HypA of Aeromonas hydrophila is a maturation factor that helps deliver nickel to hydrogenases. The site considered here combines a face of its N-terminal helix with the edge of its C-terminal strand and the nearby loops.

Target sequence: MHEMSLAMAAIDLAAEQATQRGFTKVTALWLEVGSFSCVDPDTIAFCFEAAAKGTAVEGAQLHFQHQAAEAWCYDCNKTVTLTERGQACPECGGYKLRVAQGDSLRITDIEVS

A 64-residue minibinder pairs its first strand with that edge and lays its first and third helices against the adjoining surface.

Starting binder sequence: QKKRIPKGQAEAFELISKLLRGGALNPPEDAKQFKDNPVFIKLLERFRGFEKNEYVDMVLEFLQ

A model of the two together, with the target as the first chain:
């Protein structure tokens, strides 16, 4: 459970990106939350509000998008959706799976002014 | 104005989110590709200044 630290990292990155591009304020951020990320959106939003006070990011709106956990199954030659890490392929029961998405928190965009 | 986070910085942030989950990664090897990424190093050092985390410490020691 590291939502405060992730919020602080996102704030640092967003503020730096705004400054590098000649802006002084971040008004919004877009985050993608993977099913396997172990990140709670409500908790990170709370941490973000607290950590952003006094920074260029203070008051910025957070936008959350969900990212399903998906893996390539080499036996089925297709993408399957997973609900638990380490589970067998729900289609064939095999374990030749490569997780392709849904195991992280991602930051994709900021809005600046 | 909406701006896309540059790919390198987005990847650094994503890796940090995986390191902080704990136990799911091989932190030194997963972080090795970002050894010379100043955003990645800055974020790790910022995190260590805020919160003690054994995986962050392990990665910083490995990259030294």
């Amino acid at each position: 459970m590291h939502e405060m630290s992730l919020a602080m990292a996102a704030i640092d990155l967003a503020a730096e990106q705004a400054t590098q591009r000649g802006f002084t304020k971040v008004t919004a951020l877009w985050l993608e939350v993977g099913s396997f990320s172990c990140v709670d959106p409500d908790t990170i939003a709370f941490c973000f509000e607290a950590a952003a006070k006094g920074t260029a990011v203070e008051g910025a709106q957070l936008h959350f998008q969900h990212q399903a956990a998906e893996a390539w199954c080499y036996d089925c030659n297709k993408t399957v959706t997973l609900t638990e890490r380490g589970q067998a392929c729900p289609e064939c029961g095999g374990y030749k799976l490569r997780v392709a998405q849904g195991d992280s928190l991602r930051i994709t965009d900021i809005e600046v002014s | 104005q909406k701006k896309r986070i540059p790919k390198g910085q987005a990847e650094a942030f994503e890796l940090i989110s995986k390191l902080l989950r704990g136990g799911a990664l091989n932190p030194p090897e997963d972080a090795k590709q970002f050894k010379d990424n100043p955003v990645f190093i800055k974020l790790l050092e910022r995190f260590r200044g805020f919160e003690k985390n054994e995986y962050v410490d392990m990665v910083l020691e490995f990259l030294q």

All complexes are modelled, and the outcomes drawn from them are predictions rather than measurements. Each mutant is made from, and compared with, the best design so far, called the parent.

## Glutamate at 4, leucine at 13

With glutamate in place of Arg4 and leucine in place of Phe13, predicted binding is impaired. In the parent, Arg4 forms a salt bridge with target Asp109, and Phe13 sits among target Leu6, Ala9, Ala10, Leu105 and Ile107. The mutant cannot be placed reliably on HypA. Charge repulsion and a less well filled hydrophobic patch are both plausible causes, but cannot be separated.

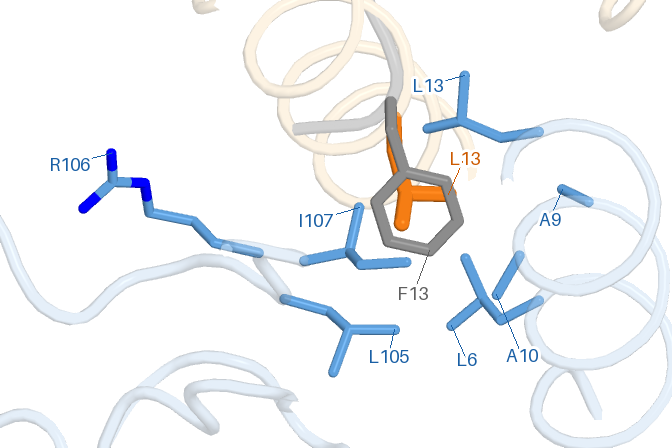
Leucine (orange) in place of Phe13 (gray), with target residues including Ala9, Leu105 and Ile107 in blue. Throughout, dashed lines are the polar contacts of just the one model drawn; the discussion ignores those that don't recur across predictions.

## Threonine at 21

With threonine in place of binder Arg21, computed affinity matches the parent's. Arginine hydrogen-bonds to the backbone of target Asp103 but lies near the like-charged target Arg85; threonine keeps only a contact with target Cys38. The lost bond and the relieved repulsion may cancel. The parent stays.

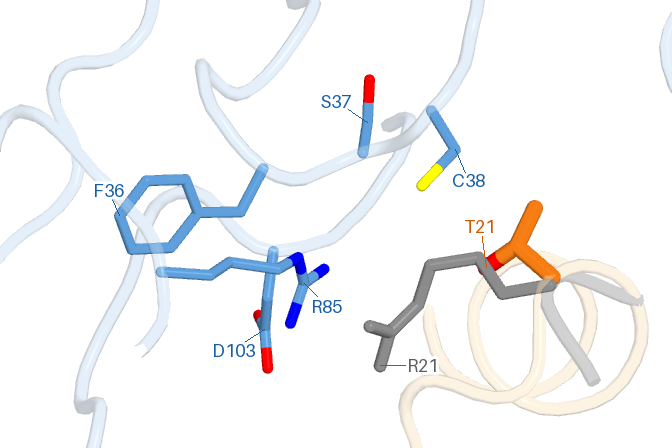
Threonine in place of Arg21, with target Cys38, Arg85 and Asp103.

## Lysine at 23, alanine at 43

The predicted effect of lysine in place of Gly23 and alanine in place of Leu43 is an improvement. Glycine has no lasting contact, whereas lysine hydrogen-bonds to the backbone of target Phe36, despite approaching target Arg85. Alanine only grazes target Ala9, against which leucine rests. Binder Val39 also gains contact with target Asp12, while binder Lys18 loses its salt bridge to target Asp103. Either mutation could be responsible, and both are carried forward.

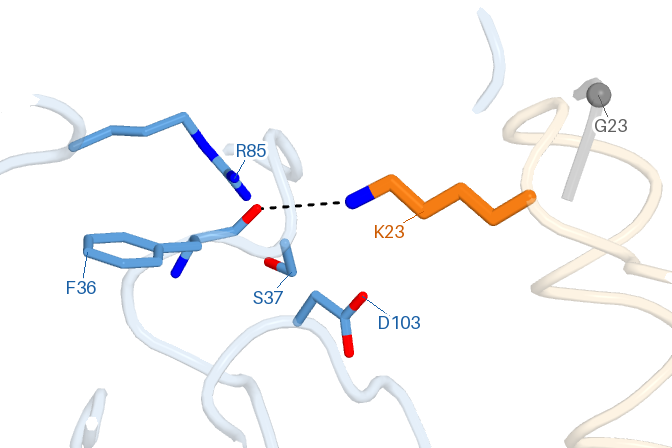
Lysine in place of Gly23, with target Phe36 and Arg85 and the old binder laid onto the new pose.

## Tyrosine at 46

Tyrosine in place of Arg46 merits attention because it greatly impairs modelled binding. The ring lies against target Met8 and Asp12 but cannot reproduce arginine's salt bridge to that aspartate. Contact without positive charge appears insufficient here.

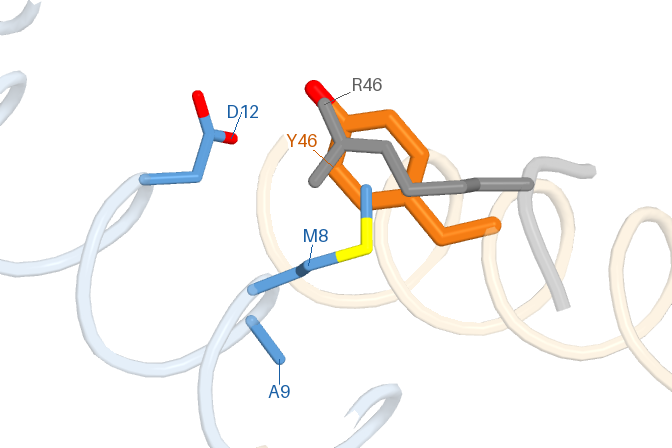
Tyrosine in place of Arg46, with target Met8, Ala9 and Asp12.

## Arginine at 16

For the mutant with arginine in place of Ile16, the computed verdict is a severely impaired binder. Isoleucine rests on target Ala9, and the mutant finds no dependable binding arrangement. A long, charged side chain is probably costly to bury against this small nonpolar residue.

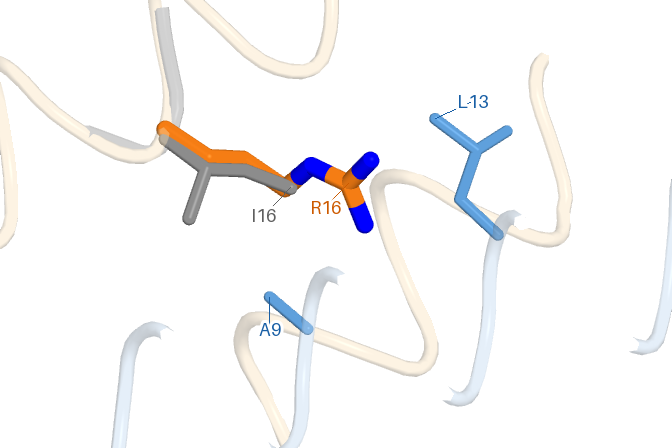
Arginine in place of Ile16, with target Ala9 and Leu13.

## Lysine at 4, tyrosine at 42

Consider lysine in place of Arg4 and tyrosine in place of Lys42, which together hurt predicted binding. Lys4 keeps a backbone hydrogen bond to target Arg21 but loses arginine's links to target Thr108 and Asp109. Tyr42 still touches target Asp12, without lysine's salt bridge. Each mutation thus removes an ion pair, and either loss may matter.

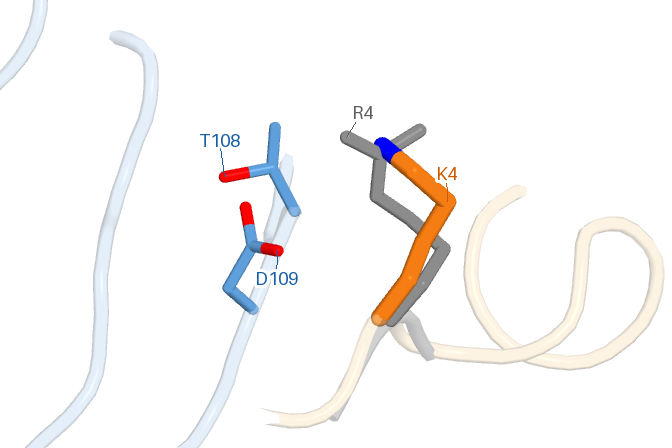
Lysine in place of Arg4, with target Thr108 and Asp109.

## Phenylalanine at 2, tyrosine at 21

With phenylalanine in place of Lys2 and tyrosine in place of binder Arg21, modelled binding is preserved. Phe2, like lysine, lies on target Trp30. Tyr21 trades hydrogen bonds to the backbone of target Ser37 and Asp103 for one to target Glu3, and meets target His2, Cys38 and Val39. The exchanges seem to balance, and neither mutation is kept.

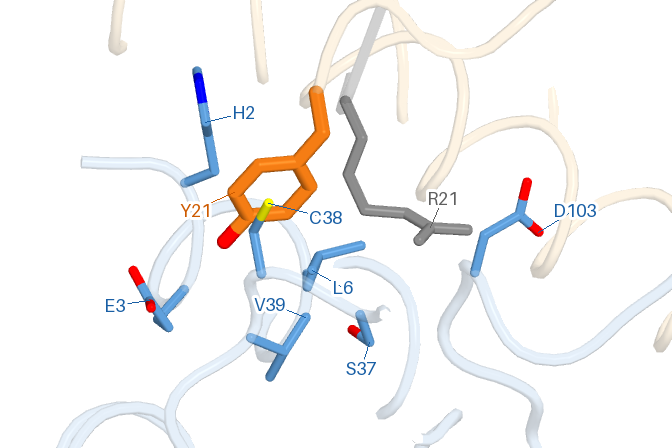
Tyrosine in place of Arg21, with target His2, Glu3, Cys38 and Val39.

## Tyrosines at 5 and 13

With tyrosine in place of both Ile5 and Phe13, expected affinity falls far below the parent's. Ile5 lies along target residues Ile107 to Ile110 and pairs its backbone with target Thr108, while Phe13 spans the target's helix and strand. No trustworthy model of the mutant complex emerges. A ring at position 5 may disturb strand pairing, or a hydroxyl at 13 may be buried without a partner.

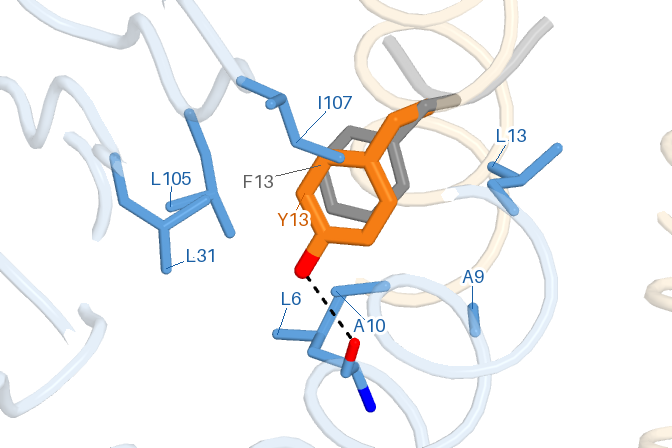
Tyrosine in place of Phe13, with target Ala9, Ala10, Leu105 and Ile107.

## Tyrosine at 2

The computed effect of tyrosine in place of Lys2 is neutral. Tyrosine keeps the contact with target Trp30 and gives up that with target Asp109. An aromatic ring apparently offers no net advantage over lysine's aliphatic stem, and lysine stays.

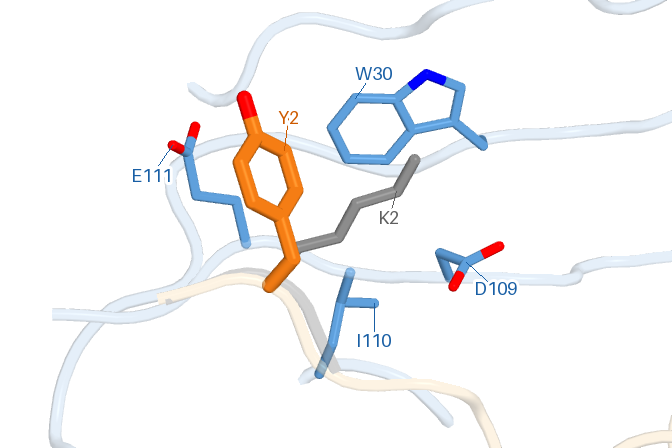
Tyrosine in place of Lys2, with target Trp30 and Asp109.

## Lysine at 46

Lysine in place of Arg46 is instructive because it impairs predicted binding. The salt bridge to target Asp12 survives, but contact with target Met8 does not, and binder Val39 no longer meets that aspartate. The penalty is smaller than with tyrosine, suggesting that charge matters most and arginine's reach adds to it.

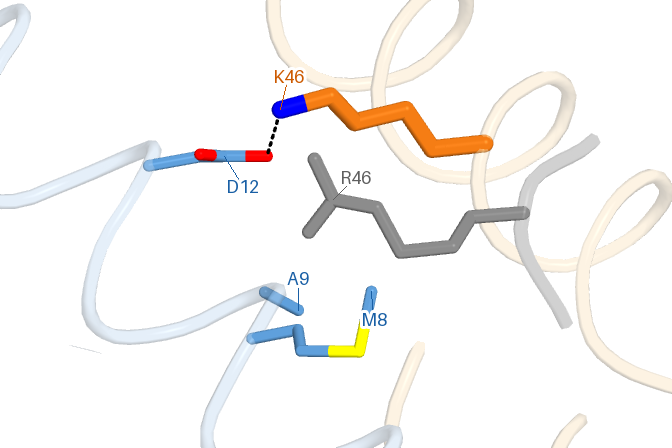
Lysine in place of Arg46, with target Met8 and Asp12.

## Isoleucine at 47

For the mutant with isoleucine in place of Phe47, the computed verdict is a greatly improved binder. Both side chains touch target Ser5, so that contact does not explain the gain. Nearby, however, binder Ala43, Arg46 and Phe50 gain close contacts with target Ala9, Asp12 and Met4, respectively. The smaller, branched residue may let the third helix seat more snugly. This mutant becomes the parent.

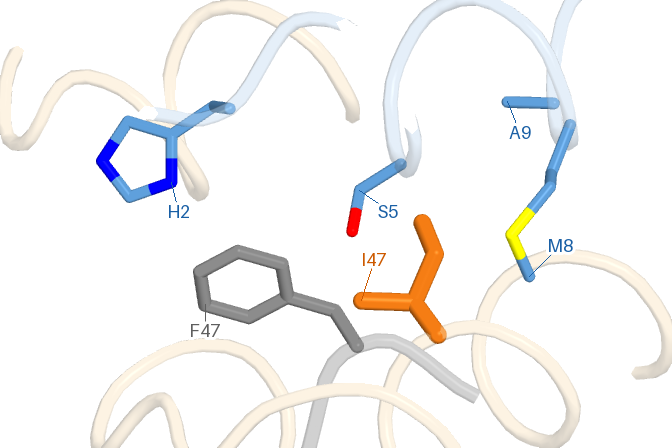
Isoleucine in place of Phe47, with target Ser5, Met8 and Ala9.

## Leucine at 3, valine at 23

Consider leucine in place of Lys3 and valine in place of Lys23, which together leave predicted binding essentially unchanged. Leu3 keeps the backbone pairing with target Ile110 and the contacts with target Phe23 and Val112, while removing a positive charge beside target Arg21. Val23 likewise removes one near target Arg85, but only brushes target Asp103. Relieving these repulsions brings no evident benefit, and the parent stays.

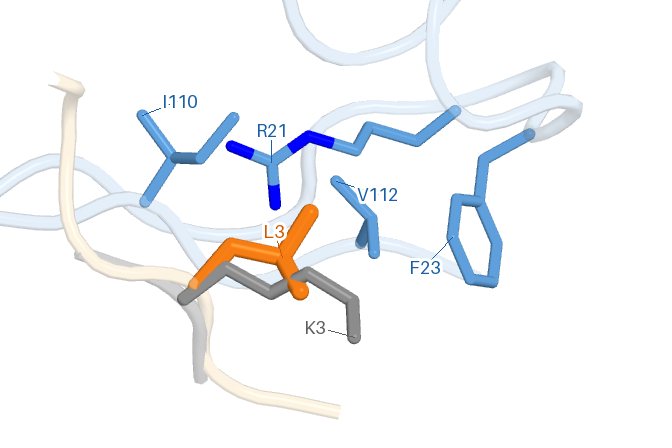
Leucine in place of Lys3, with target Arg21, Phe23, Ile110 and Val112.

## Leucine at 50

With leucine in place of Phe50, modelled binding is preserved. Either residue covers target Met4 and Met8, whose flexible side chains seem to accept aliphatic and aromatic partners alike. Phenylalanine is retained.

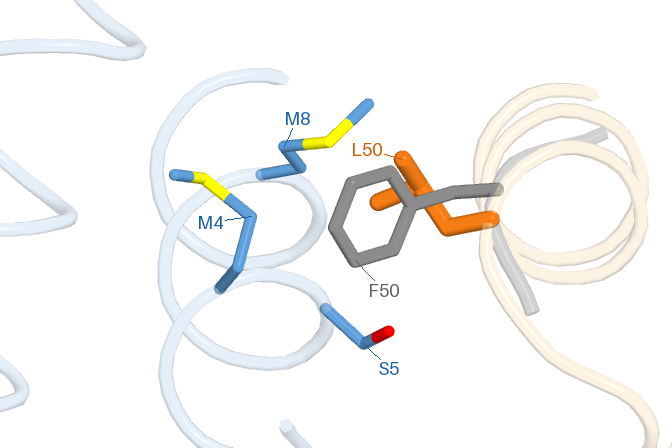
Leucine in place of Phe50, with target Met4, Ser5 and Met8.

## Threonine at 21 in a different parent

With threonine in place of binder Arg21, computed affinity rises above the parent's. Threonine gives up the hydrogen bond to the backbone of target Asp103 and only skims target His2 and Ser37. Elsewhere, binder Gln9 gains a contact with target Leu13 and a hydrogen bond to target Glu16. Since the same mutation is neutral in the starting design, its benefit is probably indirect and dependent on the intervening changes. It is carried forward.

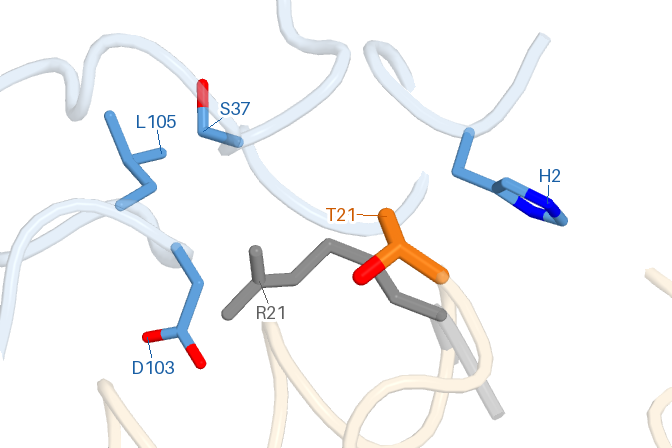
Threonine in place of Arg21, with target His2, Ser37 and Asp103.

## Arginine at 21, methionine at 47

The effect of arginine in place of Thr21 and methionine in place of Ile47 is a large reduction in predicted binding. Arginine regains its hydrogen bond to target Asp103 and adds a salt bridge, while methionine touches target Ser5 as isoleucine does. These local contacts do not explain the decline, although binder Gln9 loses its bond to target Glu16. Undoing the threonine mutation probably contributes, and losing isoleucine's compact shape may add to the cost.

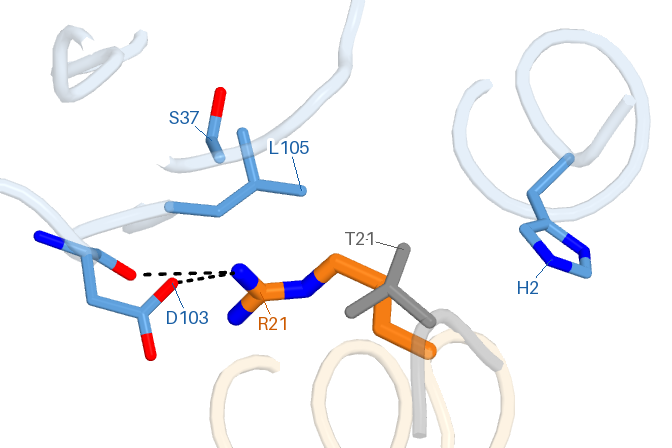
Arginine in place of Thr21, with target His2, Ser37 and Asp103.

## Methionine at 2, lysine at 20

The combination of methionine in place of Lys2 and lysine in place of Leu20 deserves a look because it impairs expected binding. Met2 keeps the contacts with target Trp30 and Asp109 and adds target Glu111. Lys20 still meets target His2 and Leu6 but loses leucine's contact with target Ser5, and binder Lys23 loses its hydrogen bond to target Phe36. Given the tolerance of position 2 in other mutants, the charge at 20 is the likelier cause, though it is not tested alone.

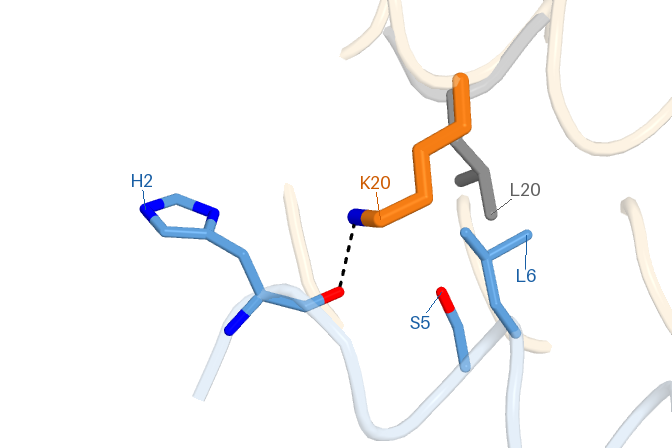
Lysine in place of Leu20, with target His2, Ser5 and Leu6.

## What HypA asks of a binder

The best design carries threonine in place of Arg21, lysine in place of Gly23, alanine in place of Leu43 and isoleucine in place of Phe47. It is predicted to bind far better than the starting design, and its interface is modelled with confidence.

Final binder sequence: QKKRIPKGQAEAFELISKLLTGKALNPPEDAKQFKDNPVFIKALERIRGFEKNEYVDMVLEFLQ

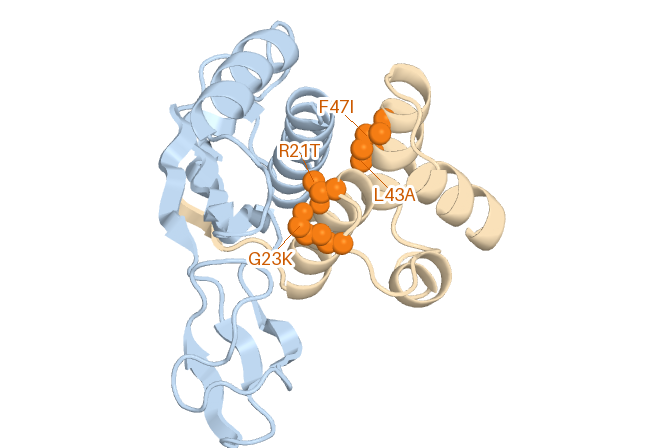
The whole final complex, with the target pale blue, the binder pale orange and side chains that differ from the start as orange spheres.

The predictions favor a binder that pairs its backbone with the target's C-terminal strand and covers the adjacent helix and strand with nonpolar side chains, here Ile5, Phe13, Ile16 and Leu20. Around this core they favor arginine at binder positions 4 and 46, opposite target Asp109 and Asp12; the evidence is firmest at 46, where even lysine falls short. Along the third helix, they favor compact isoleucine at 47 and accept either phenylalanine or leucine at 50. Alanine at 43 and lysine at 23 are supported only as a pair, and threonine at 21 only with the other retained mutations present. Binder positions 2 and 3 appear tolerant.

The clearest things to avoid are arginine at binder position 16 and loss of the positive charge at 46. Paired mutations also caution against altering Ile5 or Phe13, putting a charge at 20, or replacing Arg4 or Lys42. Overall, the models favor a close nonpolar fit against HypA, flanked by positive charges that reach its aspartates.